Biochemist: The target is an HTH domain-containing protein: MTEVTDLAAQVGDRDPRVGLRAVAALRRLLEQLEAVQVRSARVNGWSWQEIATELGVSRQAVHKKYGR

The starting antibody Fv, numbered sequentially along each chain, is: VH: EVQLVQSGAEVKKPGASVKVSCKASGYTFTLYFIHWVRQAPGQGLEWIGGILSGFGIIFYRRKFQGRVTMTADTSTSTVYMELSSLRSEDTAVYYCARSPSFPTFYMDYWGQGTLVTVSS VL: DVQVTQSPSSLSASVGDRVTITCRSSQSLEDSEDKIYLSWYLHKPGKAPQLLIYEASKRASGVPDRFSGSGSGTDFTLTISSLQPEDFATYYCQQTFALPFTFGQGTKVEIK

Folding the sequences together gives this model.
């Protein structure tokens, strides 16, 4: 967990260059994890509504981002 | 130079456990997944799971969940896979492989493999 | 689970031949941004697998130009334009679109 702790501390760094780089790194990771879970849920027969419920967003937002 | 070096071959009896190590070097260990993939004799490749040590994120293939434990030691850049309740069907060469955390999980560098033999 | 199936299971060819291996997925491996979650590996007995192609068509670092990948949706192809003696191996496709990640059954390429 050392790297997660370091990134969390860097998000709050007084130098915004360090903070923004940390925010960007965390965002990229979260986007990839979300995407693989959404794809896996769809493969397992989940509706867009069921996915949206778990992510705490609207069905329309999920479908716009991942639908095709 | 990226390298993944695995621990040596193991011979185990049914019901035992085995713990295979994979020591990484040449890159930032905590920013890449390490996956475990095995190949039983005469069979193809089978993904077991993966770990992203910097975030404590672990994926297990469902059929191994409950028998496999993946851990990491960031101070030594080493990942461990422990498989318990061994059966003869677990005889295989076990590989560790690195993938980026972004975007598509392709496995770009592989360890040399560890033969685990389960026999009475 | 997403299944990927390779064809043929094995083949024999001569040095210099063009070899084509196909991989078919039980569902599309493209996301909404047209990213493709299909990779190809070469595996020789006693050796570690080696990445050849990622994202269906991108050649990994150090992989010779004779290896190419193509395809989209559910149908993918690995082509070896001029088979060399060192290309005797088993080839695997892999999907990483959805968990669990899965490999094709393999295609064994034997040189006459």
């Amino acid at each position: 967990m050392t790297e997660v702790t370091d990134l969390a501390a860097q998000v709050g760094d007084r130098d915004p260059r360090v903070g923004l780089r940390a925010v960007a790194a965390l965002r990229r990771l979260l986007e990839q994890l979300e995407a693989v879970q959404v794809r896996s849920a769809r493969v397992n027969g989940w509706s867009w509504q069921e996915i949206a419920t778990e992510l705490g967003v609207s069905r329309q937002a999920v479908h716009k981002k991942y639908g095709r | 130079e990226v390298q993944l070096v695995q621990s040596g071959a193991e011979v185990k009896k049914p019901g035992a456990s085995v713990k295979v190590s994979c020591k990484a070097s040449g890159y930032t260990f905590t920013l890449y997944f390490i996956h475990w993939v095995r190949q039983a004799p005469g069979q193809g490749l089978e993904w077991i799971g993966g770990i992203l040590s910097g975030f404590g994120i672990i994926f297990y293939r469902r059929k191994f969940q409950g028998r496999v434990t993946m851990t990491a030691d960031t101070s030594t850049s080493t990942v461990y896979m422990e498989l318990s309740s061994l059966r003869s069907e677990d005889t295989a060469v076990y590989y560790c492989a690195r993938s980026p955390s972004f975007p598509t999980f392709y496995m770009d560098y592989w360890g040399q493999g560890t033969l685990v033999t389960v026999s009475s | 689970d997403v299944q990927v199936t390779q064809s043929p299971s094995s083949l024999s060819a001569s040095v210099g031949d063009r070899v084509t291996i196909t991989c078919r997925s039980s569902q599309s491996l493209e996301d909404s941004e047209d990213k493709i979650y299909l990779s190809w590996y070469l595996h020789k007995p006693g050796k570690a697998p080696q990445l050849l192609i990622y994202e269906a068509s991108k050649r990994a670092s150090g992989v010779p130009d004779r290896f190419s990948g193509s395809g989209s949706g559910t149908d993918f192809t690995l082509t070896i334009s001029s088979l060399q003696p060192e290309d005797f191996a088993t080839y695997y496709c892999q999907q990483t679109f959805a968990l669990p990640f899965t490999f094709g059954q393999g295609t064994k390429v034997e040189i006459k």

Structural biologist: Every structure and outcome here comes from computed predictions of the interface, not from measurements.

Biochemist: What happens with heavy-chain L31R+S101E?

Structural biologist: The pair is predicted to strengthen binding, so it becomes the parent. In CDR-H1, Leu31 rests against target Glu3, whereas the longer Arg31 grazes target Leu7 and Gln10. In CDR-H3, Ser101 skims target Leu29 and Gln32, and Glu101 only Gln32. Heavy-chain Phe102 also gains packing with target Arg28, and light-chain Phe97 with target Val43, so the benefit may be indirect.

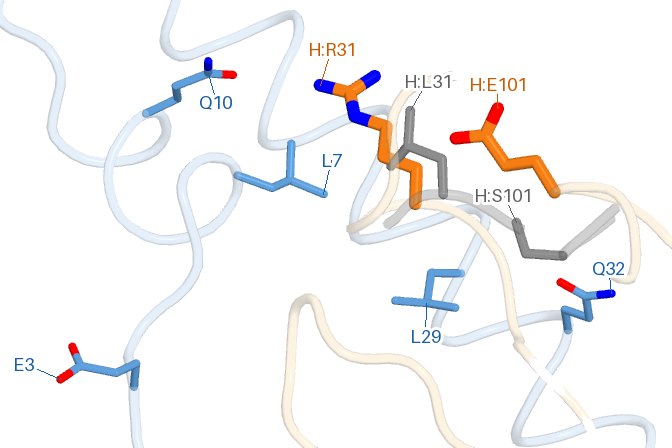
Heavy-chain L31R+S101E, with old side chains gray, new ones orange, and target Glu3, Leu7, Gln10, Leu29 and Gln32 blue. Only one of the repeated predictions is pictured each time, with dashes for its possible hydrogen bonds; the discussion ignores those that don't recur across predictions.

Biochemist: How about heavy-chain E101G+P103D?

Structural biologist: That is predicted to weaken binding, and the parent stays. Heavy-chain Gly101 has only marginal contact, and Asp103 keeps proline's backbone hydrogen bond to target Gln32. Between them, Phe102 loses its packing on that glutamine, though contacts appear elsewhere. Adding glycine while removing proline may make CDR-H3 too flexible.

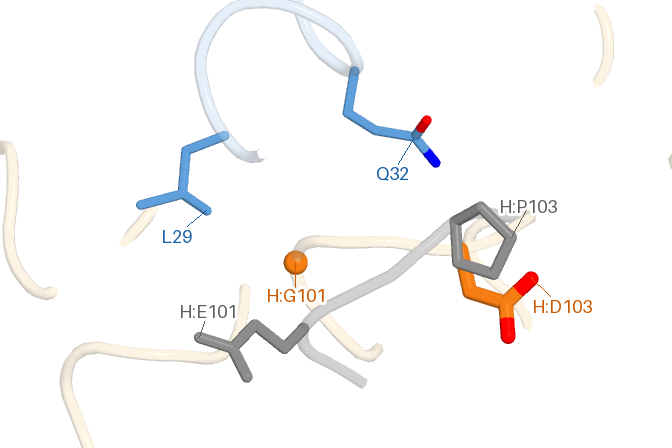
Heavy-chain E101G+P103D beside target Leu29 and Gln32.

Biochemist: And light-chain D31E+F97M?

Structural biologist: Binding is predicted to weaken greatly, so neither is kept. In the parent, the backbone of light-chain Asp31 hydrogen-bonds to target Arg68, while light-chain Phe97 lies against target Arg39 and Val43. The candidate cannot be placed reliably on the target, so there are no new contacts to explain the result.

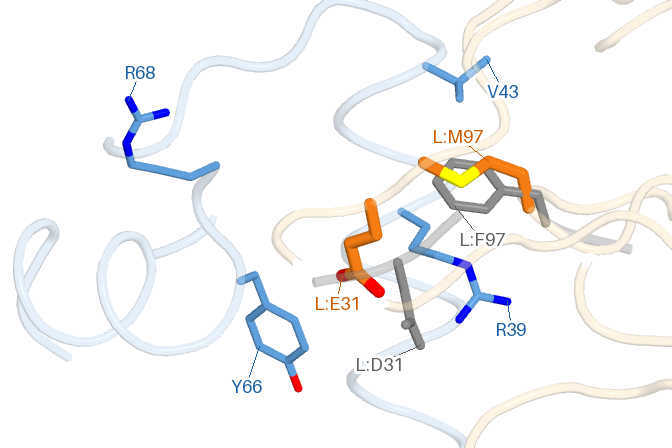
Light-chain D31E+F97M with target Arg39, Val43, Tyr66 and Arg68.

Biochemist: What does heavy-chain Y106I + light-chain T96I do?

Structural biologist: It is predicted to strengthen binding, and both mutations carry forward. Before and after, heavy-chain position 106 has no stable target contact, and light-chain position 96 only brushes target Arg39. The isoleucines may instead adjust the surrounding loops. Heavy-chain Arg31 gains a hydrogen bond to target Gln10, and target Gln32 gains packing from heavy-chain Pro103 and a bond to the Thr104 backbone. Heavy-chain Phe33 and Phe102 lose some packing.

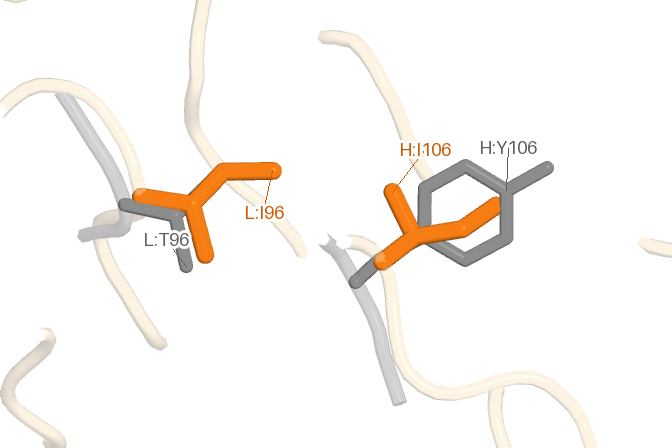
Heavy-chain Y106I + light-chain T96I, with no target residue near enough to draw.

Biochemist: What about heavy-chain G54N+F59R, in CDR-H2?

Structural biologist: This candidate is predicted to weaken binding sharply and is dropped. Heavy-chain Gly54 makes a backbone-to-backbone hydrogen bond with target Thr5, and heavy-chain Phe59 covers target Leu33. Neither replacement holds a contact, and the antibody shifts. Arginine is probably a poor partner for that leucine, and glycine may allow a backbone shape that asparagine disfavors.

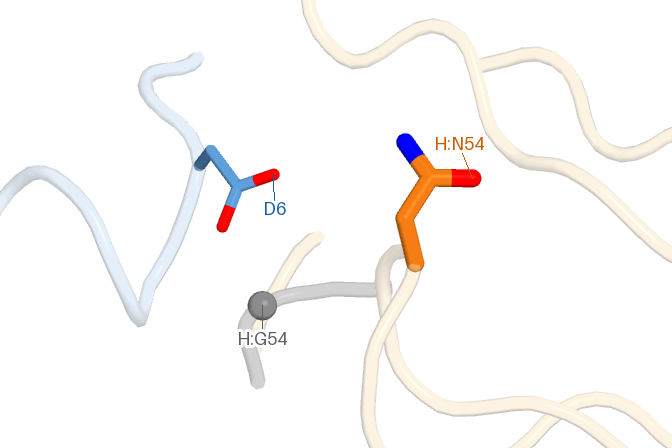
Heavy-chain G54N near target Asp6, with the old binder superimposed on the new pose.

Biochemist: How does heavy-chain E101W + light-chain F97Y fare?

Structural biologist: Predicted binding is about unchanged, and the parent stands. Heavy-chain Glu101 hardly reaches target Arg28, whereas tryptophan settles against target Leu7 and Leu29. However, the pose moves and heavy-chain Leu52 and Phe55 lose that same Leu29, suggesting an exchange of hydrophobic contacts with little net gain. Light-chain Tyr97 preserves phenylalanine's contacts.

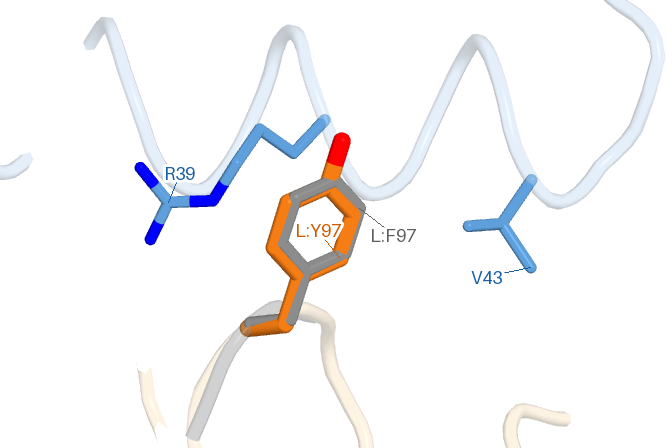
Light-chain F97Y beside target Arg39 and Val43.

Biochemist: And heavy-chain G56A+E101Q?

Structural biologist: Together they are predicted to weaken binding, so they are left behind. Heavy-chain Ala56 loses glycine's backbone hydrogen bond to target Thr2, and heavy-chain Gln101 has no lasting contact. The antibody shifts, and target Gln32 loses its packing with heavy-chain Pro103 and its bond to heavy-chain Thr104. Even an added methyl may disturb CDR-H2, though either mutation could be responsible.

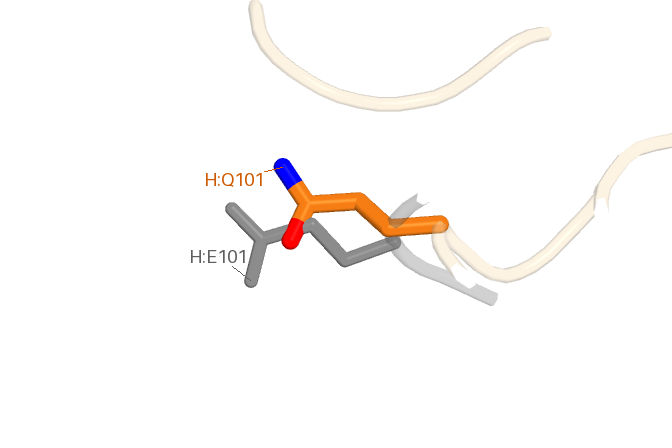
Heavy-chain E101Q, with no target residue close enough to show.

Biochemist: What comes of heavy-chain F102W + light-chain F97D?

Structural biologist: A large weakening of binding is predicted, so the parent remains. Heavy-chain Trp102 extends phenylalanine's reach from target Arg28 and Leu29 to Leu7, Ala25 and Gln32. Light-chain Asp97 forms salt bridges with target Arg39 and Arg68, but loses the backbone bond to Arg39 and the contact with Val43. Those bridges may not repay the cost of desolvating a charge and removing a ring, although the tryptophan could also contribute.

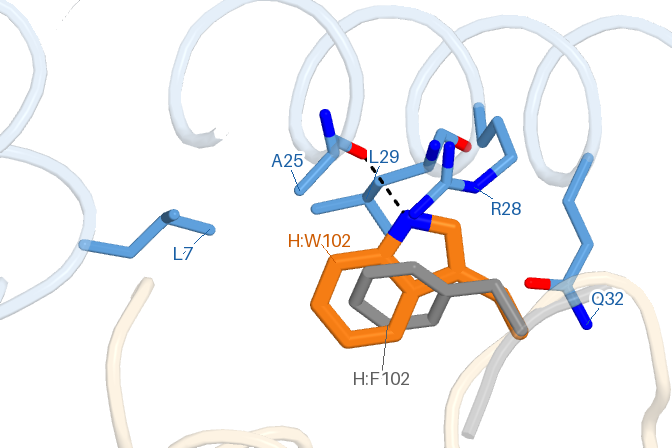
Heavy-chain F102W among target Leu7, Ala25, Arg28, Leu29 and Gln32.

Biochemist: What about heavy-chain F59L+F105I?

Structural biologist: They are predicted to weaken binding greatly and are not retained. Heavy-chain Leu59 no longer holds target Leu33, and heavy-chain Ile105 only skims target Gln32 and Val36, where the ring sits snugly in the parent. Hydrophobicity alone seems insufficient, with one or both sites needing phenylalanine's reach and flat face.

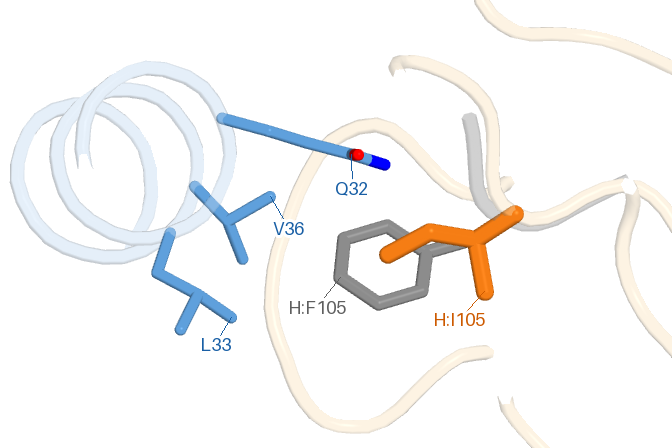
Heavy-chain F105I with target Gln32, Leu33 and Val36.

Biochemist: How do light-chain Y37E+L99Q compare with the parent?

Structural biologist: Binding is predicted to weaken substantially, so the parent is kept. Light-chain Tyr37 both leans on and hydrogen-bonds to target Arg39, and glutamate substitutes a salt bridge. Light-chain Gln99 keeps leucine's contacts with target Val36 and Ser40, but light-chain Phe97 and Ala98 lose target Val43. This patch may favor nonpolar packing over added polarity.

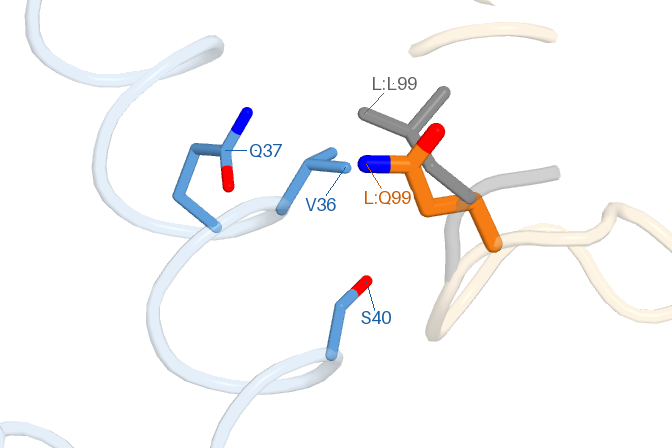
Light-chain L99Q near target Val36, Gln37 and Ser40.

Biochemist: And heavy-chain R31Q + light-chain Y37W?

Structural biologist: These leave predicted binding much the same and are not adopted. Heavy-chain Gln31 keeps arginine's contact with target Leu7 but not its hydrogen bond to Gln10. Light-chain Trp37 loses tyrosine's bond to target Arg39 and scarcely meets it. Neither bond appears essential, though new contacts, including heavy-chain Phe33 with target Leu33, may compensate.

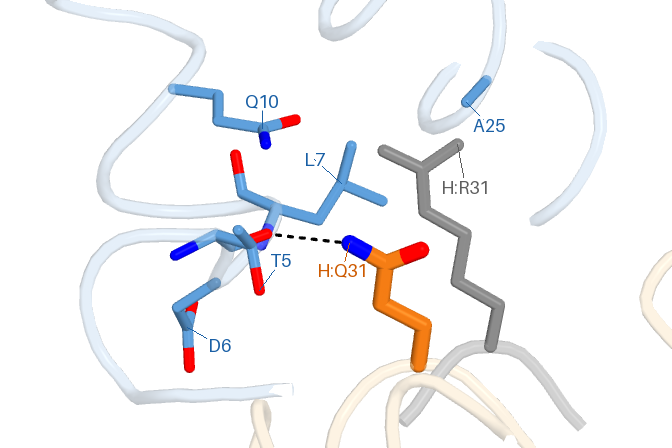
Heavy-chain R31Q with target Thr5, Asp6, Leu7, Gln10 and Ala25.

Biochemist: What happens with light-chain S32Y+A98L?

Structural biologist: The pair is predicted to weaken binding severely and is set aside. In the parent, light-chain Ser32 bonds to the backbone of target Lys65 and touches Tyr66, while light-chain Ala98 nestles against target Ser40 and Val43. The bulkier replacements might not fit, but without a trustworthy pose that remains a guess.

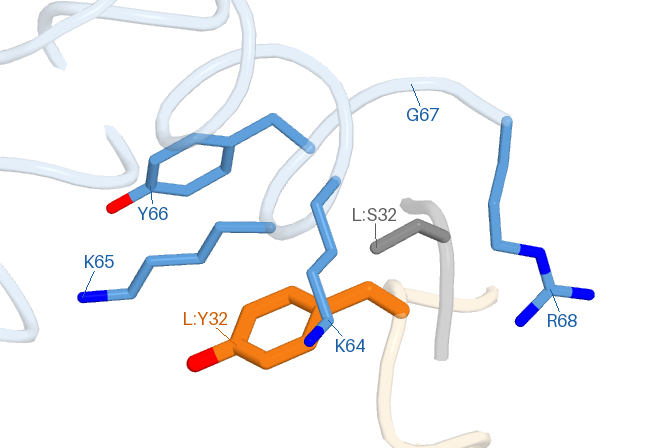
Light-chain S32Y beside target Lys64 through Arg68.

Biochemist: How about heavy-chain F102Q+P103H?

Structural biologist: Essentially no change in binding is predicted, and the parent stays. Heavy-chain Gln102 retains target Arg28 but gives up Leu29, and heavy-chain His103 meets target Gln32 more loosely than proline does. Heavy-chain Thr104 gains packing and a hydrogen bond with that glutamine, which may offset the losses.

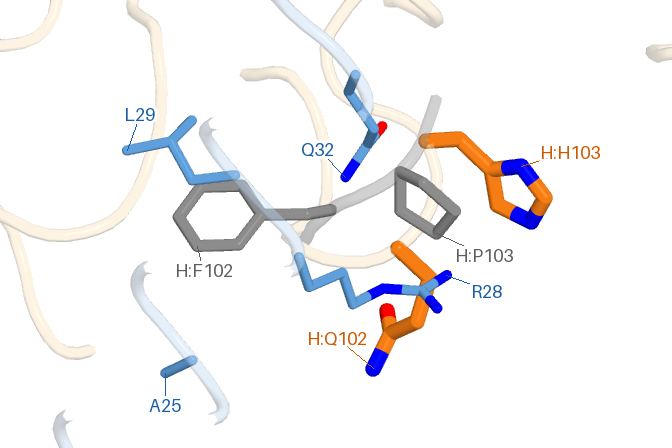
Heavy-chain F102Q+P103H with target Ala25, Arg28, Leu29 and Gln32.

Biochemist: What do heavy-chain S53T+I57L do?

Structural biologist: They are predicted to weaken binding, so neither carries forward. Heavy-chain Ser53 and Ile57 lightly touch target Thr2 and Leu33, respectively, and their replacements make no stable contact. Nearby, heavy-chain Phe55 loses target Leu29 and gains Ala8, suggesting that even conservative mutations can reposition CDR-H2.

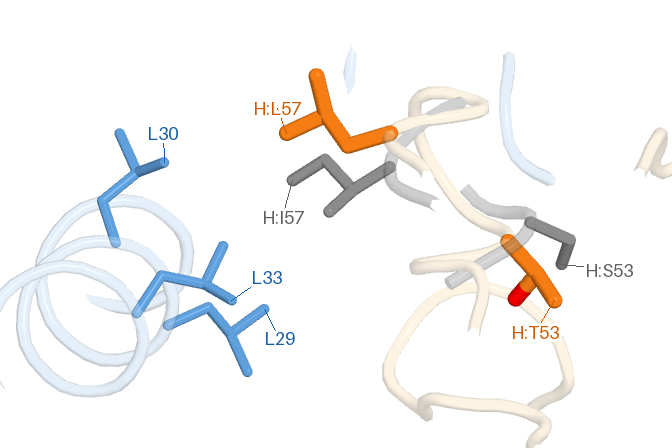
Heavy-chain S53T+I57L near target Leu29, Leu30 and Leu33.

Biochemist: And light-chain S32K+F97W?

Structural biologist: This candidate is predicted to strengthen binding and becomes the parent. Light-chain Lys32 bonds to the backbone of target Lys64, replacing serine's contacts with Lys65 and Tyr66, and the light-chain Glu30 backbone gains a bond to target Arg68. Light-chain Trp97 keeps phenylalanine's packing and backbone bond with target Arg39, although it loses Val43, as do light-chain Gln27 and Ala98. A better hold on the target's tail or a broader ring against arginine could explain the gain, but the two cannot be separated.

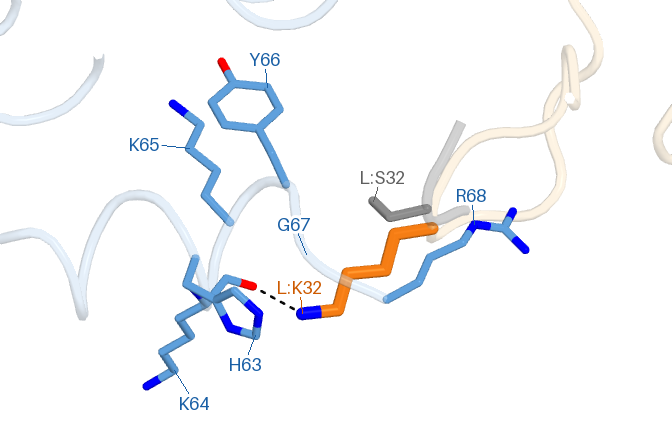
Light-chain S32K beside target His63 through Arg68.

Biochemist: Which design is best overall?

Structural biologist: That last candidate, which is predicted to bind far more strongly than the start. It carries heavy-chain L31R+S101E+Y106I and light-chain S32K+T96I+F97W: VH: EVQLVQSGAEVKKPGASVKVSCKASGYTFTRYFIHWVRQAPGQGLEWIGGILSGFGIIFYRRKFQGRVTMTADTSTSTVYMELSSLRSEDTAVYYCARSPEFPTFIMDYWGQGTLVTVSS VL: DVQVTQSPSSLSASVGDRVTITCRSSQSLEDKEDKIYLSWYLHKPGKAPQLLIYEASKRASGVPDRFSGSGSGTDFTLTISSLQPEDFATYYCQQIWALPFTFGQGTKVEIK

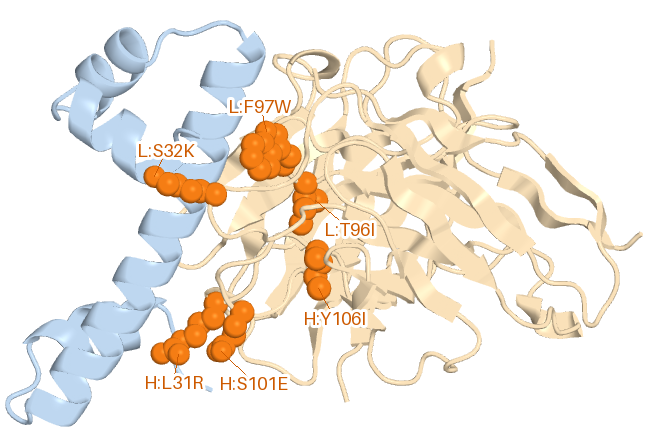
The final complex, with the target pale blue, the binder pale orange and side chains that differ from the start as orange spheres.

Biochemist: So what does this target want from a binder?

Structural biologist: The predictions favor hydrophobic, largely aromatic cover for its helices. Heavy-chain Leu52, Phe55 and Phe59 together cover target Leu7, Leu26, Leu29 and Leu33, while heavy-chain Phe105 and light-chain Leu99 and Phe101 surround target Val36. Target Arg39 appears to prefer rings at light-chain positions 37 and 97, where some aromatic exchanges are tolerated.

Backbone hydrogen bonds anchor this packing, from heavy-chain Thr104 to target Gln32, from CDR-L3 to target Arg39 and Ser40, and from CDR-L1 to target Arg68. Serine or lysine at light-chain position 32 can donate a bond to the backbone of the target's tail.

The predictions disfavor replacing the rings around target Arg39 with acids, shrinking heavy-chain Phe59 and Phe105, altering CDR-H2 around Gly54 and Gly56, and enlarging light-chain positions 32 and 98 together. Because every mutation comes with a partner, these preferences are inferences, but they point toward preserving ring packing and loop shape ahead of adding salt bridges.